Antibody Fv designs against a Pseudomonadota DUF1161 domain-containing protein

The target was a DUF1161 domain-containing protein from Pseudomonadota: MTSILMALLIGSAGPAFAQDQLRETALQMQAGQQFAEKLIQNALPIGKTGDFQLALKEGKNWECLVRIKNGAGYGTTVTADAESPERACVKAVLALNKEKAL

The starting antibody Fv was: VH: QVQLVQSGAEVKKPGASVKVSCRASGYTEKLQFDSWVRQAPGQGLEWMGWILPIFSFGDYSQKLQGRVTMTTDTSTNTVYMELRTLQSDDTAVYYCARYDFDLNPEDPDEGMFVWGQGTTVTVSS VL: DVVMTQSPLSLPVTLGQPASISCRSSQSLNDKNGDNFVNWFQQGPGQSPRRLIYKADKKTSGVPDRFSGSGSGTDFTLKISRVEAEDVGVYYCMQKSDDKETFGGGTKVEIK

Modelled complex:
Amino acid sequence: MTSILMALLIGSAGPAFAQDQLRETALQMQAGQQFAEKLIQNALPIGKTGDFQLALKEGKNWECLVRIKNGAGYGTTVTADAESPERACVKAVLALNKEKAL
Amino acid sequence: QVQLVQSGAEVKKPGASVKVSCRASGYTEKLQFDSWVRQAPGQGLEWMGWILPIFSFGDYSQKLQGRVTMTTDTSTNTVYMELRTLQSDDTAVYYCARYDFDLNPEDPDEGMFVWGQGTTVTVSS
Amino acid sequence: DVVMTQSPLSLPVTLGQPASISCRSSQSLNDKNGDNFVNWFQQGPGQSPRRLIYKADKKTSGVPDRFSGSGSGTDFTLKISRVEAEDVGVYYCMQKSDDKETFGGGTKVEIK
């Protein structure tokens, strides 16, 4: 019984552990999306819009892409990586703003 | 113009905690970062950390990690810095500083960088 | 970690004469656009700091024309063309090239 031998060899890595990791990642993604939406809304002047994309990359690195809408298309796009979605998006927003503020 | 008003001077014993407040007056529609910087007597400026007030979200200098917490009260436009387990070498003037930015690439804005009046914290036996 | 080294530590100056303050970073601060995010602050006696210069060479609104900043990469300079009595104090450079802030050790300007 090949399946029984594989179960004995990997007994600590059952479906419950995988589901816990997926749930934690989904909660991080949801919180990160709410954070990023509010961050970008507060970083844009009235009449400007932008959006973002979050991805979990290999090694628990989060990537945040931020871009600003120019008319019907998009202009400046920046990506940044960090250990959390929130930090990745803050880094991306800071990178976009360096030319103006500091 | 934004002004930053900090809480008053504090005298503490070693092992205690201190919580300094920084209230912003004046209005801006830009995203703001608050930095905390301290200055021991006769010494230079030392960065402690920053916070995004609207999120209560920030990061701290590695030296102070674990002893410092920064929080916000957005209803009063106030940022707090709490330093725990005080030692005598934590005696300093503590400053909040605020800078702003926006993402509009067509707006050549120098930005704002303002400092609070400072809060003297004295840690003595 | 970026280290900012200022010189001199103390700068006695005769009233009306020029002053020059140097700041050197441990690594290049040029960003991808050739910009250098170096601030200069002035702290008068018993006062909070105020920003004089941003982006290495841009003067903050309301700062007198006798102040100027220059430099790129690792070497940055603040100049005062003619020192006045109110210029007494400590001057700090600061870099903000990552999400950290790093100050130089300060330069005390005083009238001799």

All structures here were modelled, and every verdict on binding is a prediction drawn from them, not a measurement.

Round 1 combined H:F33W/L:Y54R (H: and L: mark the antibody's heavy and light chains, each numbered sequentially; target residues have no prefix). H:F33, in CDR-H1, lay against V90 and L94, while framework residue L:Y54 grazed A101 and L102. The pair was predicted to be neutral and was dropped. Tryptophan covered the same helical patch and arginine rested on L102, so the larger ring apparently found little more to bury.

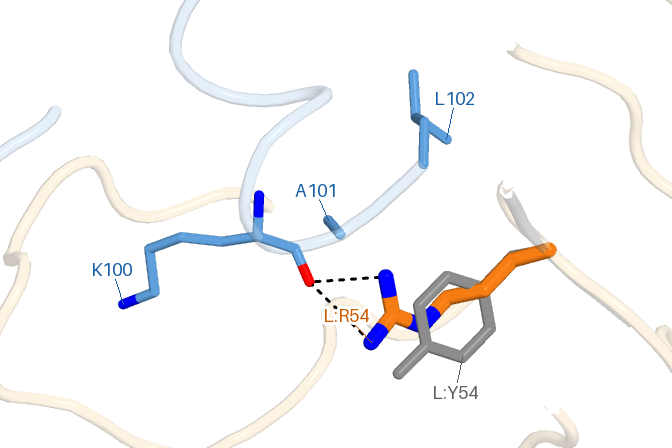
L:Y54R near target K100, A101 and L102, with the old binder overlaid on the new pose; the old side chain is gray, the new one orange and the target blue. These views use one predicted model apiece and draw its polar contacts as dashes; the description keeps to bonds found in a majority of the models.

Round 2 tried H:L52N in CDR-H2, where leucine lightly touched F35, L39 and V90. The variant ranked far lower than the starting design. It could not be placed reliably on the target. A polar amide probably suited these hydrophobic neighbours poorly, though the leucine may also have supported its own loop.

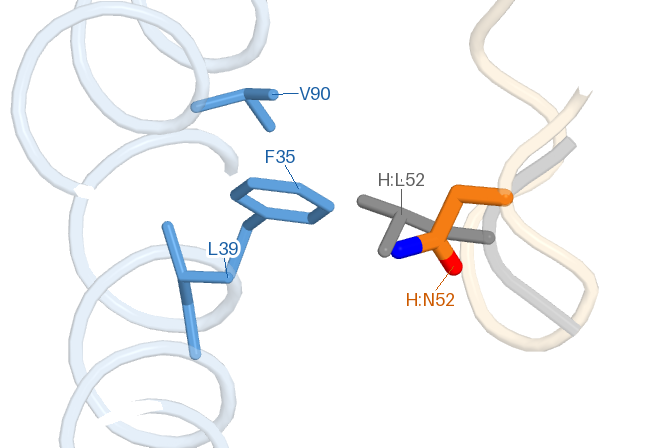
H:L52N with target F35, L39 and V90.

Round 3 made H:F113M at a CDR-H3 position without consistent target contact. Predicted binding was essentially unchanged, and the mutation was not kept. Methionine just reached L102, while small gains and losses elsewhere seemed to cancel.

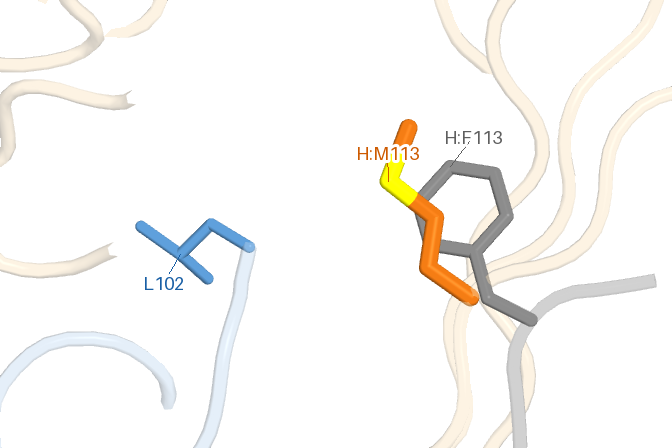
H:F113M with target L102.

Round 4 replaced two aspartates with H:D109N/L:D99N. H:D109, in CDR-H3, brushed K100 and A101, and L:D99, in CDR-L3, brushed L94. The variant ranked level with the starting design, which remained the best design so far. H:N109 skimmed K98 and L:N99 skimmed R87, K91 and L94, suggesting that these charges contributed little in this pose.

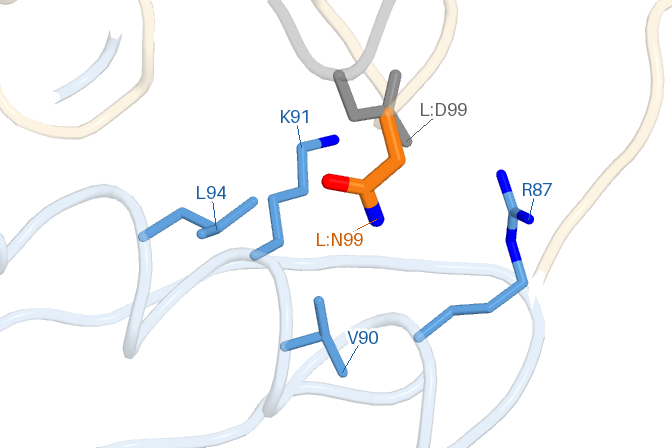
L:D99N with target R87, V90, K91 and L94.

Round 5 introduced H:D102V/L:N33R. In CDR-H3, H:D102 formed a salt bridge with K100 and a hydrogen bond from its backbone to N97; in CDR-L1, L:N33 scarcely reached E99. The pair was predicted to boost binding and became the best design so far. The pose shifted: valine gave up the salt bridge but kept the backbone bond, while arginine lay along K98, E99 and K100 and hydrogen-bonded to the backbone of N97. L:D99 also gained a salt bridge with K98. Arginine's reach plausibly helped engage this polar stretch, but neither mutation was tested alone.

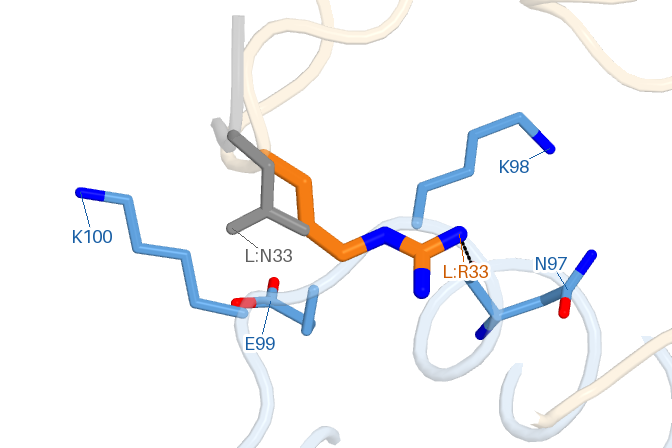
L:N33R with target N97, K98, E99 and K100, with the old binder overlaid on the new pose.

Round 6 tested H:G111E at a CDR-H3 glycine that stayed clear of the target. It was predicted to be deleterious. Glutamate made no lasting contact either, so the interface did not explain the loss; the loop may have needed glycine's small size or flexibility.

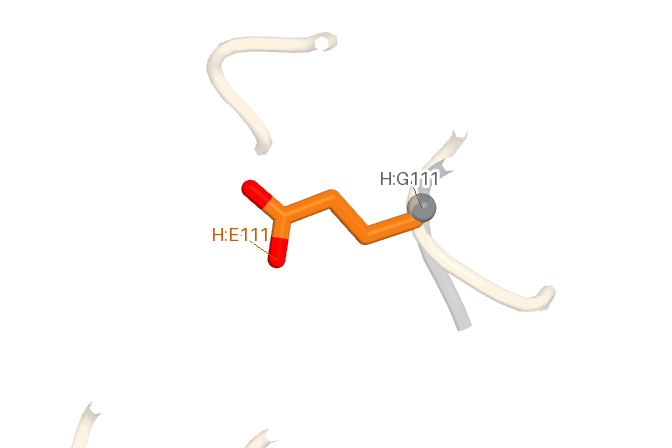
H:G111E, with no target residue close enough to draw.

Round 7 made L:D31S in CDR-L1, where aspartate rested against K98. The change was predicted to be neutral and was left out. Serine also rested on K98, so a negative charge seemed unnecessary here. H:L103 recovered a backbone hydrogen bond with A43 and contact with V93, both lost in round 5, without lifting the ranking.

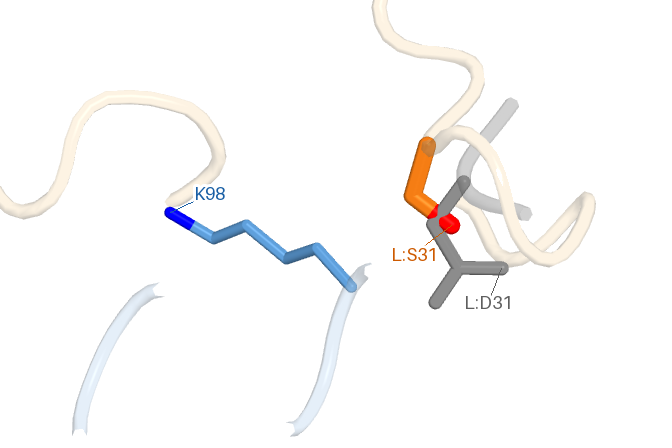
L:D31S with target K98.

Round 8 tried H:L103M in CDR-H3, where leucine nestled against A43, L44 and N97. The variant ranked lower than the best design so far. Its pose was uncertain. Methionine is also hydrophobic, so the site likely preferred a compact, branched side chain to a long, flexible one.

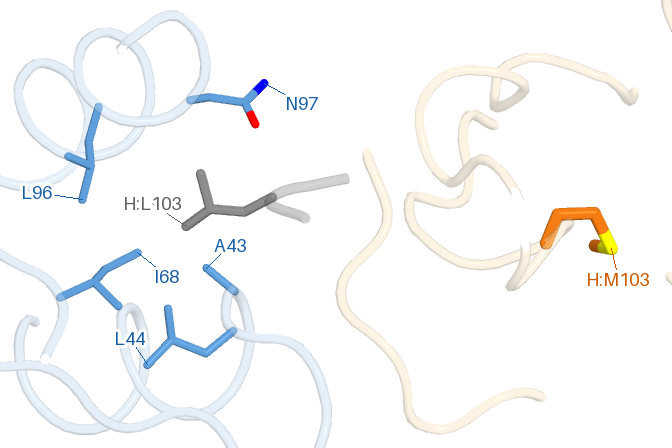
H:L103M overlaid on the earlier design's pose, with target A43, L44, I68, L96 and N97.

Round 9 made H:L31G, removing a CDR-H1 side chain that covered N42 and A43. This was predicted to diminish binding. No dependable pose emerged, perhaps because glycine both uncovered that end of the target helix and loosened the loop.

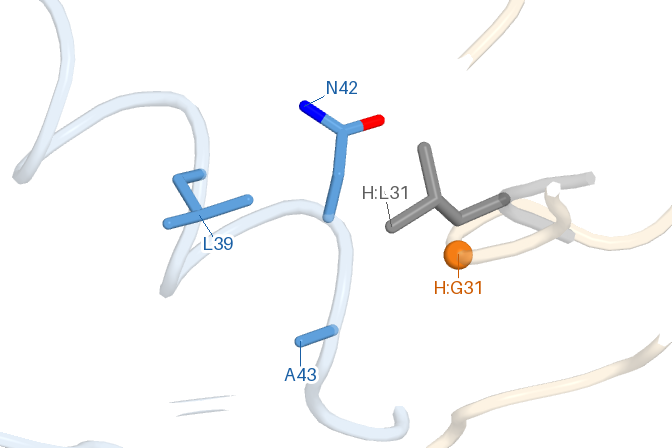
H:L31G with target L39, N42 and A43.

Round 10 tested L:R33T, replacing the arginine that bonded to the N97 backbone and lay along K98, E99 and K100. Threonine ranked lower, so arginine stayed. The variant had no well-defined pose. Like the original asparagine, threonine was probably too short to span this stretch, which supported a role for arginine without settling what H:D102V contributed.

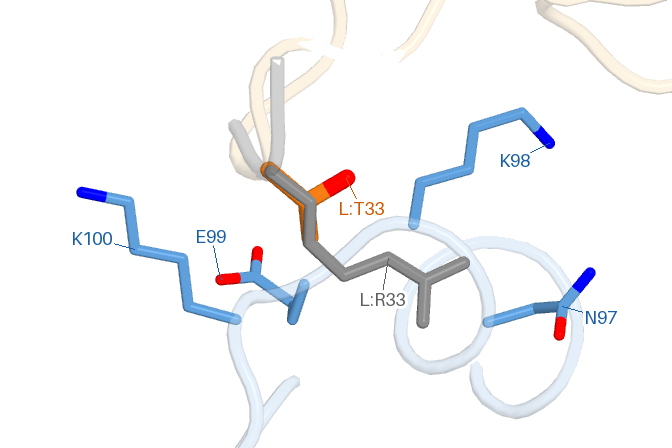
L:R33T overlaid on the earlier design's pose, with target N97, K98, E99 and K100.

Round 11 tried H:L103R, again replacing the leucine against A43, L44 and N97. It was predicted to diminish binding sharply. The model found no convincing placement. Burying a long, charged side chain in a largely nonpolar pocket would be costly, which could explain a larger loss than with methionine.

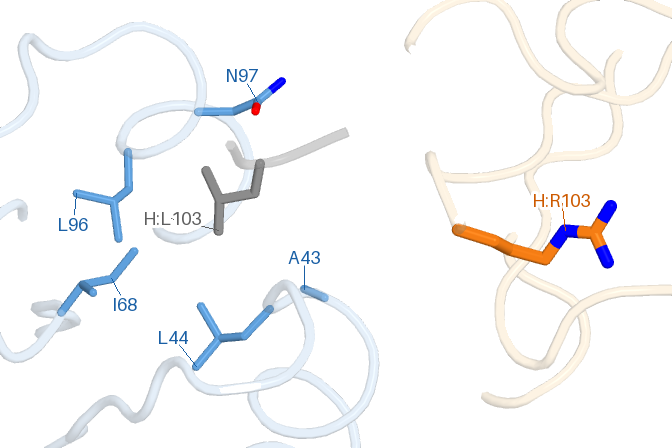
H:L103R overlaid on the earlier design's pose, with target A43, L44, I68, L96 and N97.

Round 12 made L:D35N at a CDR-L1 position with no regular target contact. It was predicted to be beneficial and was carried forward with the round 5 pair. Asparagine likewise stayed off the target, although H:L103 now touched P45. The contacts left the gain largely unexplained; removing the charge may have helped the loop that carried L:R33.

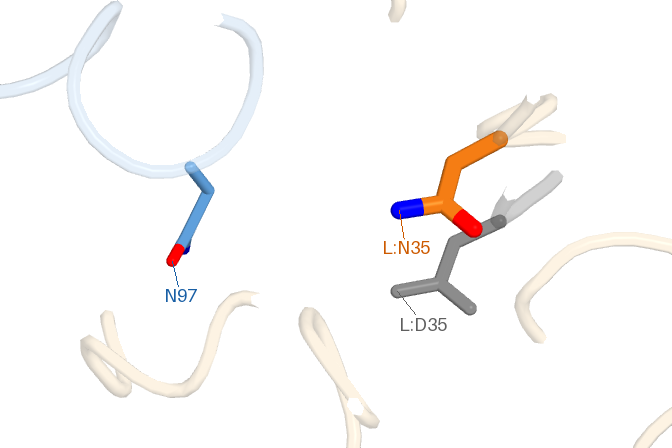
L:D35N with target N97.

Round 13 combined H:F57E/H:L103Q. The CDR-H2 phenylalanine lay against F35, E86, R87 and V90, and the leucine now met L44, P45, L96 and N97. This variant ranked far below the best design so far. No reliable pose was obtained. Both mutations put polar groups on partly hydrophobic surfaces, and glutamate might also have repelled E86, but the loss could not be assigned to either one.

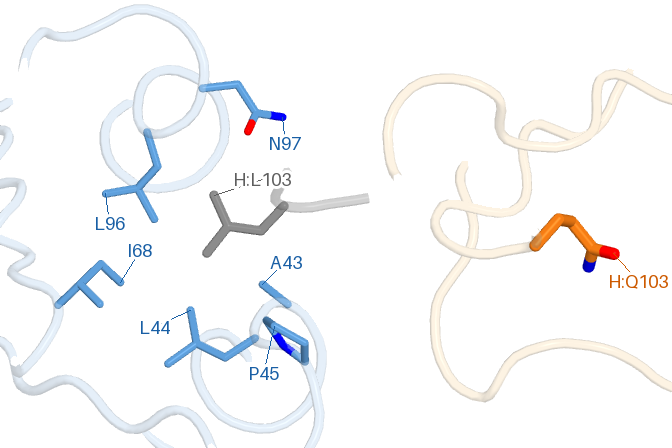
H:L103Q overlaid on the earlier design's pose, with target A43, L44, P45, I68, L96 and N97.

Round 14 tested H:L103I on the leucine contacting L44, P45, L96 and N97. Isoleucine ranked higher and joined the best design so far. It fitted against A43, L44, I68, V93 and L96 and made a backbone-to-backbone hydrogen bond with A43, while H:V102 settled onto P45. The starting leucine had made similar contacts, so isoleucine's branching next to the backbone may have steadied an arrangement that leucine held only intermittently.

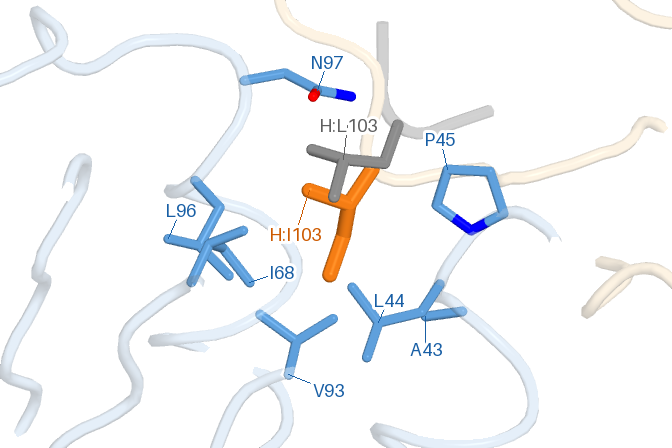
H:L103I with target A43, L44, P45, I68, V93, L96 and N97.

Round 15 introduced H:D107P in CDR-H3, where aspartate no longer made consistent contact with the target. The mutation was predicted to be strongly deleterious. Proline made none either, but H:V102 lost its backbone bond to N97, H:I103 left I68 and H:I54 left N42. Despite new contacts with N97 and L102, the constrained backbone had probably distorted the binding loop.

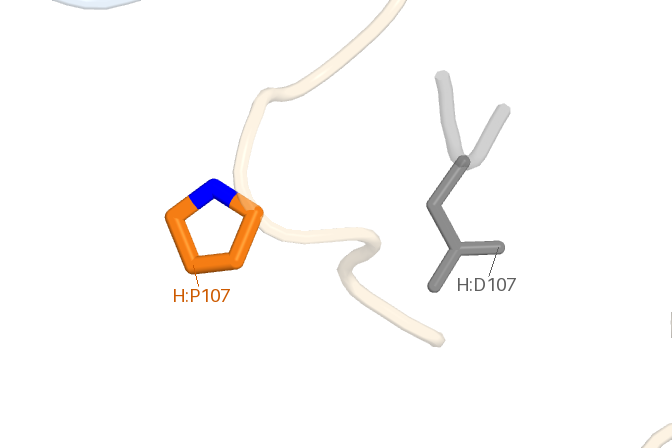
H:D107P with the old binder overlaid on the new pose and no target residue close enough to draw.

Round 16 made H:E106P at the adjacent position, also by then free of steady target contact. It too ranked much lower. Proline remained away from the target, yet H:V102 lost P45, and H:I103 lost both I68 and its bond with A43. This again suggested that the exposed part of CDR-H3 positioned the buried part.

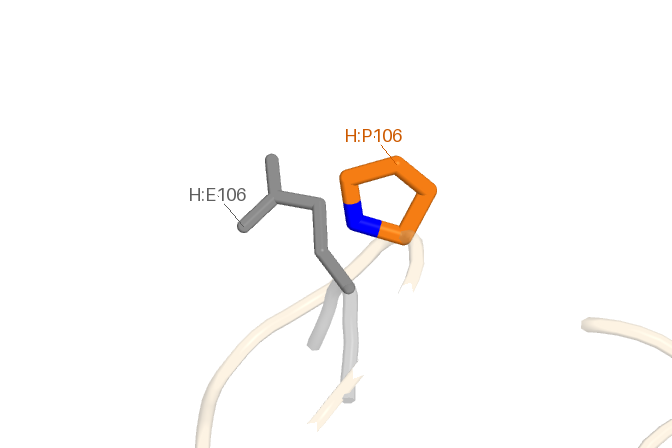
H:E106P, with no target residue close enough to draw.

Round 17 tried H:F101V, replacing a CDR-H3 ring seated on A43, V93 and L94. Predicted binding was greatly diminished. The pose became uncertain. Valine is hydrophobic but was likely too small to bridge the two target helices that carry these residues.

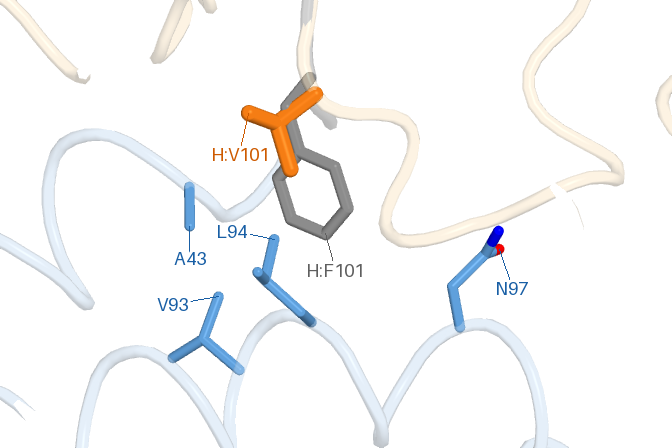
H:F101V with target A43, V93, L94 and N97.

Round 18 combined H:F101V/H:G111E, changing that same ring and the glycine that lay off the target. The pair ranked far lower, and the round 14 design stood. Valine only grazed V93, glutamate made no stable contact, and H:I103 lost its bond with A43. Each mutation had been deleterious alone, and the weak valine contact fitted the idea that this position needed bulk.

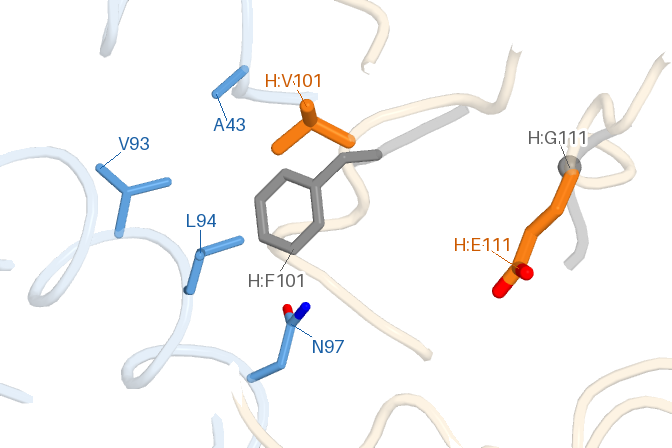
H:F101V/H:G111E with target A43, V93, L94 and N97.

The best design overall came from round 14 and carried H:D102V/H:L103I/L:N33R/L:D35N. It ranked far higher than the start, with a moderately confident modelled interface. Its sequence was: VH: QVQLVQSGAEVKKPGASVKVSCRASGYTEKLQFDSWVRQAPGQGLEWMGWILPIFSFGDYSQKLQGRVTMTTDTSTNTVYMELRTLQSDDTAVYYCARYDFVINPEDPDEGMFVWGQGTTVTVSS VL: DVVMTQSPLSLPVTLGQPASISCRSSQSLNDKRGNNFVNWFQQGPGQSPRRLIYKADKKTSGVPDRFSGSGSGTDFTLKISRVEAEDVGVYYCMQKSDDKETFGGGTKVEIK

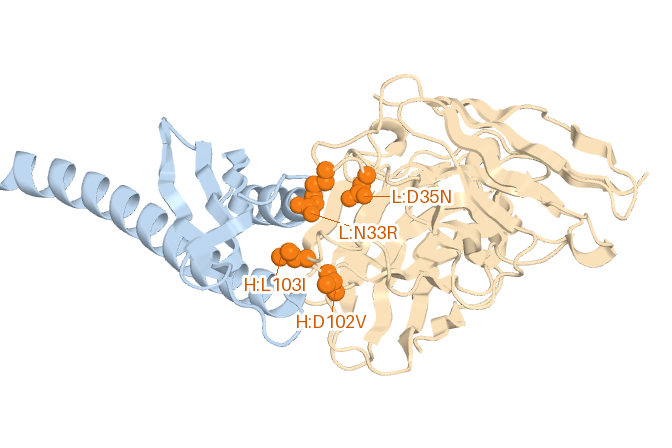
The whole final complex, with the target pale blue, the binder pale orange and side chains that differ from the start as orange spheres.

The predictions favored a hydrophobic CDR-H3 core: a large ring at H:101 across A43, V93 and L94, and a branched aliphatic residue at H:103, preferably isoleucine, in the pocket formed by A43, L44, I68, V93 and L96. Backbone hydrogen bonds to A43 and N97 accompanied this packing. Beside it, they favored keeping leucine at H:31 over N42 and A43, and at H:52 near F35, L39 and V90. H:F55 and H:F57 covered the helical surface around F35, though neither was tested alone. Along the polar stretch from N97 to K100, the preference was for a long arginine at L:33, introduced together with H:V102, and for uncharged asparagine at L:35.

The changes to avoid, on these predictions, were shrinking H:L31, H:F101 or L:R33, making H:52 polar, and putting methionine or a charged residue such as arginine at H:103. Residues off the target also mattered: proline at H:106 or H:107 and glutamate at H:111 all ranked lower, probably because this target needed CDR-H3 to keep its shape.